# Fitting a helical minibinder to a deacetylase surface

The surface this binder covered on UDP-3-O-acyl-N-acetylglucosamine deacetylase from Paenibacillus was a mixture of helices and loops. The helices offered alanine, leucine and threonine side chains among several acidic ones, while the neighbouring loops added arginines, prolines and a phenylalanine. A 68-residue minibinder lay across this patch, meeting it with its second and third helices.

Target sequence: MYQKTIRNSFTLDGIAIHSGNLSEITLHSAQPNTGIIFRRVDIDPYEIIEAKIGNVSNTERCTQLKNNHGYAVSMVEHTLSAVRGMGIDNVIIDVNGEELPIFDGSSTDIAAKISEVGHLQQKIKKTYLHLQQKIRVEHGNSFLEAHPSSMISYCVCFKNEHKIAYLSDQTSNFNFIENNYLTDIAPARTFCFEEEIMYLKSKGLIQGASLEHGIVIGEKKIYPNLRFHDELSRHKLLDLIGDLALNPPFHAKIIGSGTSHYLNTLFARELLNNLI

Starting binder: MESLEELRRQMEEAARRGDVARAQEVALEHVLQIVRVSAGMSRRERAALRDREIRFLNRKREEARRNA

Modelled complex:
Amino acid sequence: MYQKTIRNSFTLDGIAIHSGNLSEITLHSAQPNTGIIFRRVDIDPYEIIEAKIGNVSNTERCTQLKNNHGYAVSMVEHTLSAVRGMGIDNVIIDVNGEELPIFDGSSTDIAAKISEVGHLQQKIKKTYLHLQQKIRVEHGNSFLEAHPSSMISYCVCFKNEHKIAYLSDQTSNFNFIENNYLTDIAPARTFCFEEEIMYLKSKGLIQGASLEHGIVIGEKKIYPNLRFHDELSRHKLLDLIGDLALNPPFHAKIIGSGTSHYLNTLFARELLNNLI
Amino acid sequence: MESLEELRRQMEEAARRGDVARAQEVALEHVLQIVRVSAGMSRRERAALRDREIRFLNRKREEARRNA
């Protein structure tokens, strides 16, 4: 198999959910072996922020990357998920501010544009790293495991830890043979608990948040209506794909329960130390 | 590009026949068209359209599997 980039550039804009600012991204084709890189074009288009696990600088409520010169991008997980989930290896992502746009809280807009502009196959072979033995990381009652496998697959469980009466635990599965990222994962929206909203806003977070940007889990009902019966676990899976895109491509069977950006990145570091 | 109305008709036909592969083909085109049509809408209108159409697609894909 050969490395791929996007055939044509495209631009999307939306609200940055935490800052409330307008945010614009442009994805460009990139040469083989570039990987995924960000550029803060509002400050210095020559400064590169590589999408690598070693550059993760914050995992509170989103994933933030920072390079050695202090340039940062945040809320990268949904864009990374679409790039990896749509089979893109090399891409340059220009951002006109620190925080990427939230759109509808899913990866739909980016994944759909990648499909629309198409792939360009490149002249360098794609290689996959492999796992020789099982690894596991834990955080509280949450965990992630990777098992040796000839392909990449995910099984992720959303745990109803807040004990919301109308919710149950959810489990979602994904692989690139039986499933399709654009229809099955990309549309799954992020979520937040209603009881946390006022606190987060008081801390300067989610300043741009509204019902158009994701799911709100209230004590008595969830709104808006879910796109999938298991949308919460699908979004956890979407975030995991995004956070694991900080590693080179690899084969493993991934099992997760109660995942978070913190656990995903802890896992990505441990995984990278064991991939060959 | 097919209209959302026409894509709905194609999806309903695929679901009735239990044609899982055709339902998936239509779903892919349908998602792309949802994004295109909604791009010119207000945020509220866009959210409502996307919620309605994506839920429709998922219900019909399940129907196709049941009828296969």
């Amino acid at each position: 198999m050969y490395q791929k980039t996007i055939r044509n550039s495209f631009t999307l804009d939306g609200i940055a959910i935490h800052s409330g600012n307008l945010s614009e991204i442009t994805l460009h084709s990139a040469q083989p072996n570039t990987g995924i890189i960000f550029r803060r074009v509002d400050i210095d288009p020559y400064e590169i922020i590589e999408a690598k696990i070693g550059n993760v600088s914050n995992t509170e409520r989103c994933t933030q990357l920072k390079n050695n010169h202090g340039y940062a991008v945040s809320m990268v997980e949904h864009t990374l998920s679409a790039v990896r989930g749509m089979g893109i290896d090399n891409v340059i992502i220009d951002v006109n501010g620190e925080e990427l746009p939230i759109f509808d809280g899913s990866s739909t807009d980016i994944a759909a544009k990648i499909s629309e502009v198409g792939h360009l196959q490149q002249k360098i072979k794609k290689t996959y790293l492999h796992l020789q033995q099982k690894i596991r990381v834990e955080h509280g009652n949450s965990f992630l495991e990777a098992h040796p496998s000839s392909m990449i697959s995910y099984c992720v469980c959303f745990k109803n830890e807040h004990k919301i009466a109308y919710l149950s635990d959810q489990t979602s599965n994904f692989n690139f043979i039986e499933n399709n990222y654009l229809t099955d994962i990309a549309p799954a929206r992020t979520f937040c608990f209603e009881e946390e909203i006022m606190y987060l806003k008081s801390k300067g977070l989610i300043q741009g948040a509204s019902l158009e940007h994701g799911i709100v889990i209230g004590e008595k009902k969830i709104y808006p209506n879910l796109r999938f019966h298991d949308e919460l676990s699908r979004h956890k899976l979407l975030d995991l794909i995004g956070d694991l895109a900080l590693n080179p491509p690899f084969h493993a069977k991934i099992i997760g329960s109660g995942t978070s950006h913190y656990l995903n990145t802890l896992f990505a570091r441990e995984l990278l130390n064991n991939l060959i | 590009m097919e209209s959302l109305e026409e894509l709905r008709r194609q999806m309903e036909e695929a679901a009735r026949r239990g044609d899982v592969a055709r339902a998936q083909e239509v779903a892919l085109e349908h998602v792309l068209q949802i994004v295109r049509v909604s791009a010119g809408m207000s945020r509220r209108e866009r959210a409502a359209l996307r919620d309605r159409e994506i839920r429709f697609l998922n219900r019909k894909r399940e129907e196709a599997r049941r009828n296969a």

Every structure and every change in binding described here was predicted, and none was measured. At each step a script made substitutions in the baseline, the best design up to that point, and they were carried forward only if the variant ranked higher.

## The two helices and their footholds

The first step put glutamate in place of the binder's Gln24, which hydrogen-bonded to the target's Thr183, and phenylalanine in place of Ala27, which only grazed that threonine. The variant ranked far lower. It could not be placed on the target with confidence, so there were no new contacts to interpret. One possibility is that a negative charge was unwelcome near the target's Asp184.

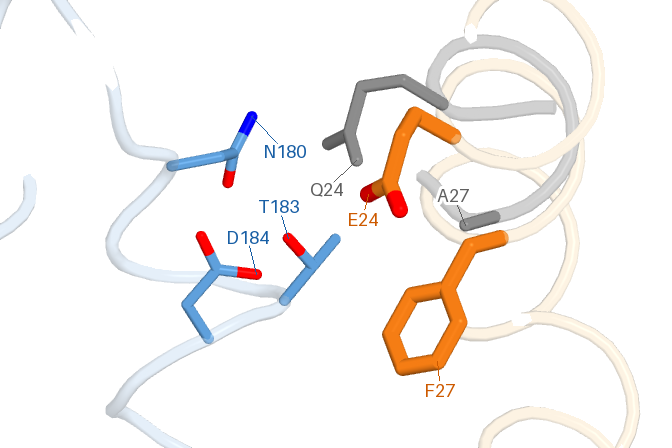
Glutamate in place of Gln24 and phenylalanine in place of Ala27 near the target's Thr183 and Asp184, with old side chains gray, new ones orange and target residues blue. Throughout, dashed lines are the polar contacts of just the one model drawn; the discussion ignores those that don't recur across predictions.

Next came tyrosine in place of Leu32, which rested on the target's Ala112 and Leu182, and phenylalanine in place of Asn58, which hydrogen-bonded to the backbone of the target's Arg227 and touched its Phe228. This pair came out behind in the prediction. Phe58 lay against the target's Phe228 and His229 but could not supply the hydrogen bond, and Tyr32 found no lasting partner. Either loss may have been responsible.

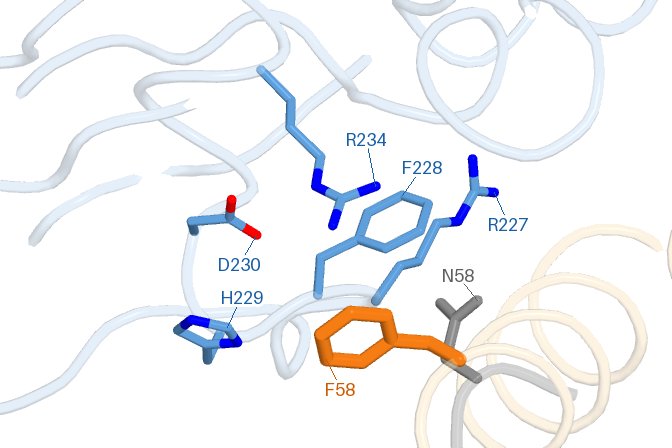
Phenylalanine in place of Asn58, beside the target's Arg227, Phe228 and His229.

The third step tried aspartate in place of Ala27, at the fringe of the target's Thr183, and leucine in place of Arg43, which leaned on the target's Glu212. The design fell far behind, with no reliable bound arrangement. Both substitutions made the binder more negative, which plausibly suited this acid-rich surface poorly.

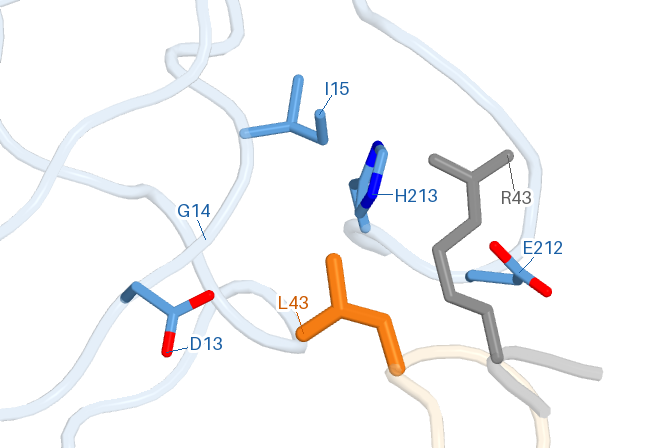
Leucine in place of Arg43, with the target's Ile15, Glu212 and His213.

## Around the target's Asp109 and Thr183

The fourth step placed isoleucine in place of Leu28, which touched the target's Leu182 and Thr183, and phenylalanine in place of Arg50, which formed salt bridges with the target's Asp104 and Asp109. It ranked far higher and became the baseline.

Phe50 lay against the target's Thr108 and Asp109, and Ile28 against its Asn180 and Thr183. The binder's Arg46 now paired with Asp109, while its Arg43 reached the target's Ile15. The ring may have covered the surface more closely while a neighbouring arginine took over the charge pairing, though the two substitutions were not tested separately.

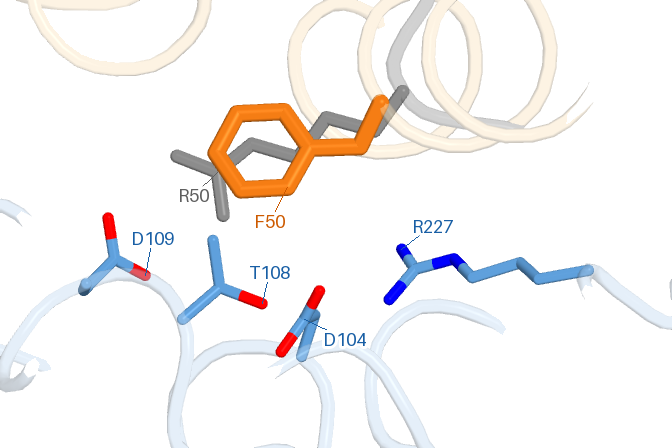
Phenylalanine in place of Arg50, among the target's Asp104, Thr108, Asp109 and Arg227.

Four substitutions then arrived together: methionine in place of Leu32, tyrosine in place of Arg44, and lysine in place of both Ala47 and Ile54. On the target, the leucine had touched Ala112 and Leu182, the alanine and (faintly) the arginine had met Glu212, and the isoleucine had covered Pro187 and Arg227. The prediction put this variant far behind and gave no dependable complex. A lysine facing the target's Arg227 was one suspect among several.

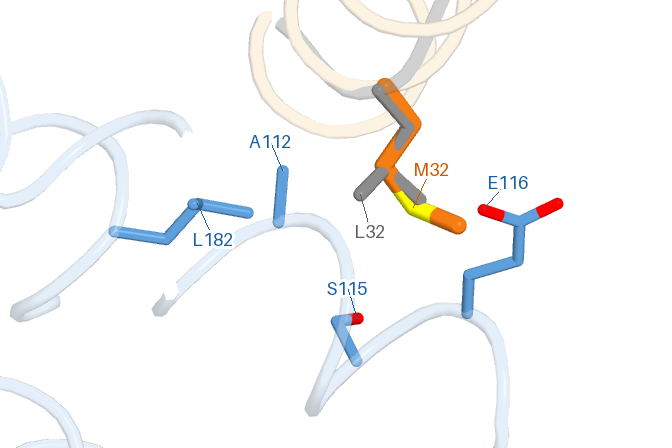
Methionine in place of Leu32, near the target's Ala112, Glu116 and Leu182.

The sixth step brought histidine in place of Phe50, which sat on the target's Thr108 and Asp109, and tyrosine in place of Ile54, which sat on its Pro187 and Arg227. The result ranked lower. His50 hydrogen-bonded to the target's Arg227, and Tyr54 kept the isoleucine's partners, but the binder's Asp51 lost its salt bridge to that arginine. The smaller, more polar ring at position 50 perhaps covered Thr108 less well, or the new pair disturbed the arrangement around Arg227.

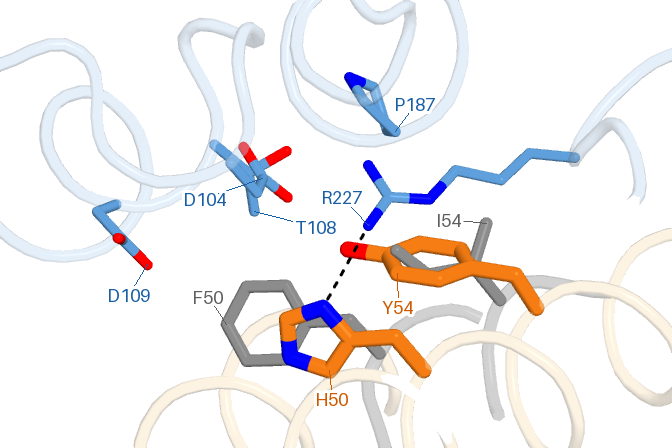
Histidine in place of Phe50 and tyrosine in place of Ile54, with the target's Thr108, Asp109, Pro187 and Arg227.

Leucine then returned in place of Ile28, which touched the target's Asn180 and Thr183. With it came methionine in place of Arg61, which hydrogen-bonded to the target's Thr183 and formed a salt bridge with its Asp184. This design came out far behind in the prediction. Leu28 still made contact, but Met61 held on to nothing, and the binder's Gln24 lost its hydrogen bond. Removing the arginine's polar links seemed the likelier cause.

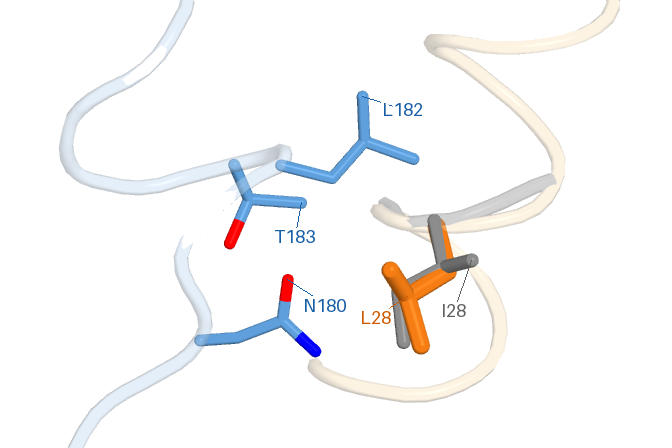
Leucine in place of Ile28, beside the target's Asn180, Leu182 and Thr183.

The eighth step used isoleucine in place of Val31, which rested on the target's Leu182, and tyrosine in place of Phe50, over the target's Thr108 and Asp109. The variant ranked higher, and both substitutions joined the baseline. Ile31 reached the target's Thr183 as well as Leu182, while Tyr50 kept the ring's contacts and added a hydrogen bond to Asp109. Each extended an existing fit by a small group, so either could have helped.

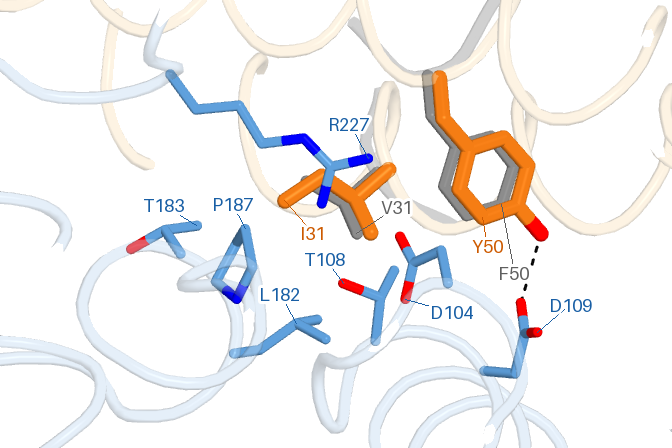
Tyrosine in place of Phe50 and isoleucine in place of Val31, with the target's Thr108, Asp109, Leu182 and Thr183.

## The target's loop arginines and the Ile15 edge

The ninth step combined proline in place of Glu2, which had no stable contact, with phenylalanine in place of Ala27, which grazed the target's Thr183, and alanine in place of Ile28, which by then touched only the target's Asn180. It also put asparagine in place of Asp51, the salt-bridge partner of the target's Arg189 and Arg227. Together they came out ahead in the prediction and formed the new baseline.

Phe27 settled on the target's Thr183 as Ala28 largely withdrew, and Asn51 held both arginines through hydrogen bonds. The binder's Arg55 gained a hydrogen bond to the backbone of the target's Leu226. Phe27 had also been part of the first step's setback, so context apparently mattered: here Gln24 was intact, and a smaller neighbour may have made room for the ring.

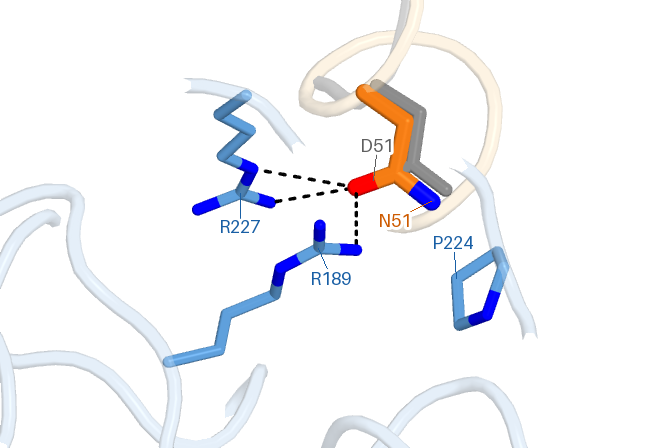
Asparagine in place of Asp51, near the target's Arg189, Pro224 and Arg227.

The following step set leucine in place of Arg43, which lay on the target's Ile15, and tyrosine in place of Asn51, which bonded to the target's Arg189 and Arg227. It ranked far lower. Leu43 moved to the target's Glu212 and His213, and Tyr51 touched its Asn225 without the former hydrogen bonds. The binder's Ile54 also slipped off the target's Pro187, suggesting that the bulky ring may have displaced the helix.

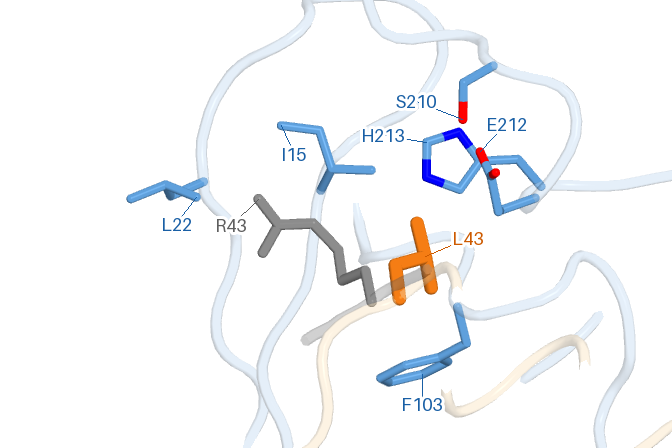
Leucine in place of Arg43, among the target's Ile15, Leu22, Glu212 and His213.

Then came glutamine in place of Asn51, the partner of those same arginines, and asparagine in place of Arg61, which bonded to the target's Thr183 and Asp184 while lying near its like-charged Arg234. The pair landed far behind, and its position on the target was uncertain. Reach was a possible reason, since glutamine is longer than asparagine, and asparagine lacks both the length and the charge of arginine.

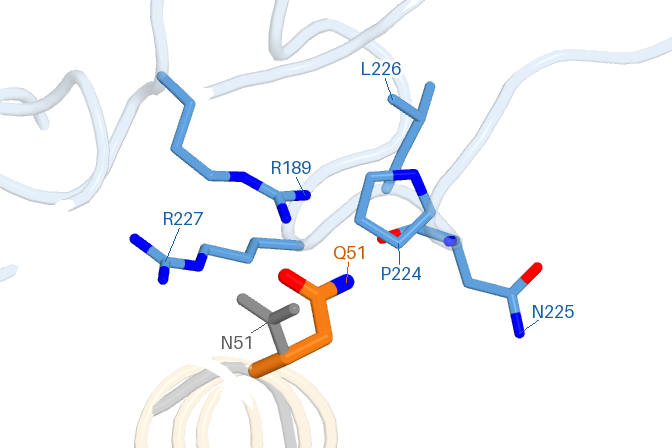
Glutamine in place of Asn51, with the target's Arg189, Asn225 and Arg227.

The twelfth step tried glutamine in place of Arg43, on the target's Ile15, and arginine in place of Tyr50, on its Thr108 and Asp109. This variant ranked lower. Gln43 shifted to the target's Glu212 and His213, and Arg50 recovered its original salt bridges. As in the fourth step, a ring seemed preferable at position 50, perhaps because exposed charges are already well satisfied by water, although losing the Ile15 contact could also have mattered.

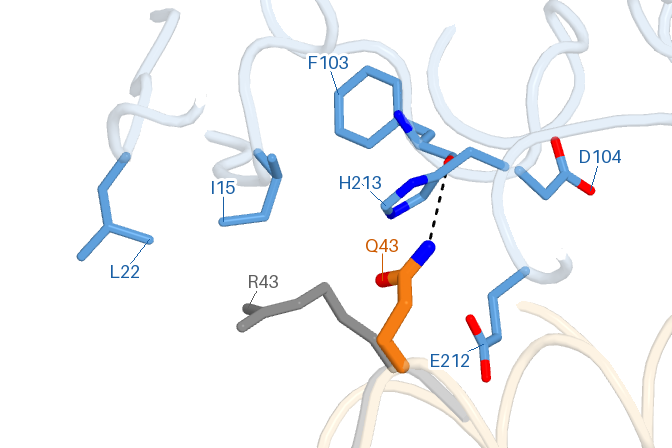
Glutamine in place of Arg43, near the target's Ile15, Glu212 and His213.

## The patches at the target's Ala112 and Pro187

Serine went in place of Val35, which rested on the target's Ala112, and phenylalanine in place of Arg36, which formed a salt bridge with the target's Glu116. The prediction left this design far behind. Ser35 only skimmed the surface and Phe36 had no consistent partner. New salt bridges from the binder's Arg43 and Arg44 to the target's Asp13 and Glu212 apparently did not make up for those losses.

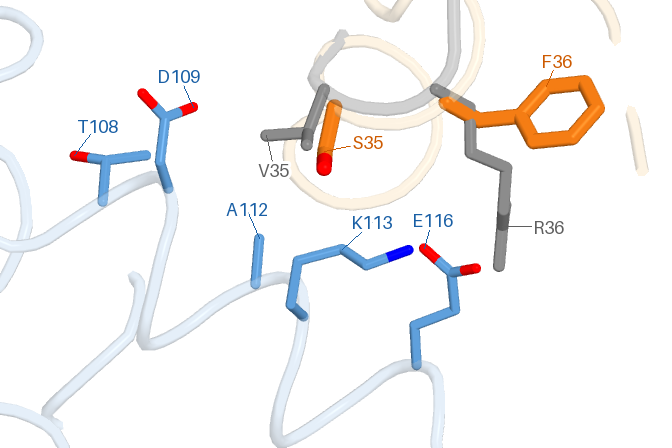
Serine in place of Val35 and phenylalanine in place of Arg36, beside the target's Ala112, Lys113 and Glu116.

The fourteenth step put methionine in place of Ala28 and histidine in place of Arg44, which respectively brushed the target's Leu182 and Thr183 and its Glu212. It added arginine in place of Leu32, on the target's Ala112, and glutamate in place of Ile54, on its Pro187 and Arg227. The variant ranked far lower and yielded no trustworthy complex. Putting charges at two nonpolar contacts was a reasonable explanation, but there were no contacts to confirm it.

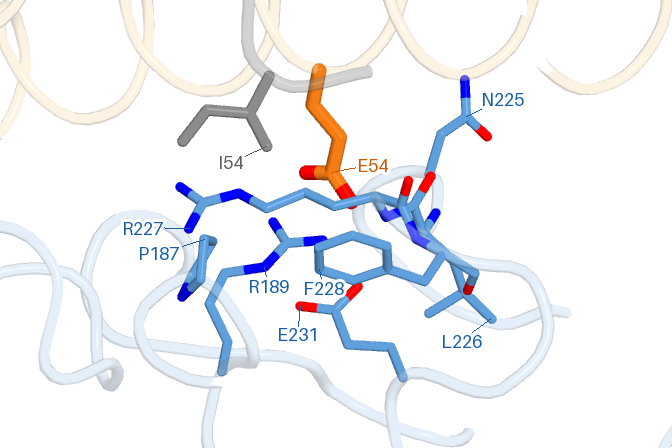
Glutamate in place of Ile54, with the target's Pro187, Arg189 and Arg227.

## The interface as a whole

The best design was the baseline from the ninth step, which ranked far higher than the start and had a confidently predicted interface. It carried Pro2, Phe27, Ala28, Ile31, Tyr50 and Asn51.

Final binder: MPSLEELRRQMEEAARRGDVARAQEVFAEHILQIVRVSAGMSRRERAALYNREIRFLNRKREEARRNA

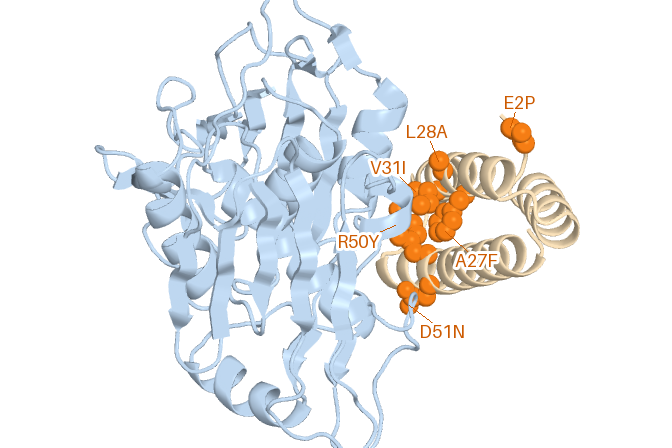
The whole final complex, with the target pale blue, the binder pale orange and side chains that differ from the start as orange spheres.

On the binder's second helix, the predictions favored nonpolar side chains: Phe27 and Ile31 over the target's Leu182 and Thr183 patch, and Leu32 and Val35 over its Ala112. Polar links flanked them, from Gln24 to the target's Thr183 and from Arg36 to its Glu116.

On the third helix, they favored a six-membered aromatic ring at position 50, with tyrosine also bonding to the target's Asp109, and a short hydrogen-bond acceptor at 51 facing the target's Arg189 and Arg227. They also favored keeping Ile54 on the target's Pro187, Arg55 and Asn58 along its loop from Asn225 to Phe228, and long arginines at 43 and 61 to reach its Ile15 and Asp184.

Because substitutions always came in groups, these preferences remained inferences. Within that limit, the predictions disfavored new acids near the target's Thr183 and Asp184, charged or polar replacements at binder positions 32, 35 and 54, longer side chains at 51, and removal of the binder's arginines at 36, 43 and 61.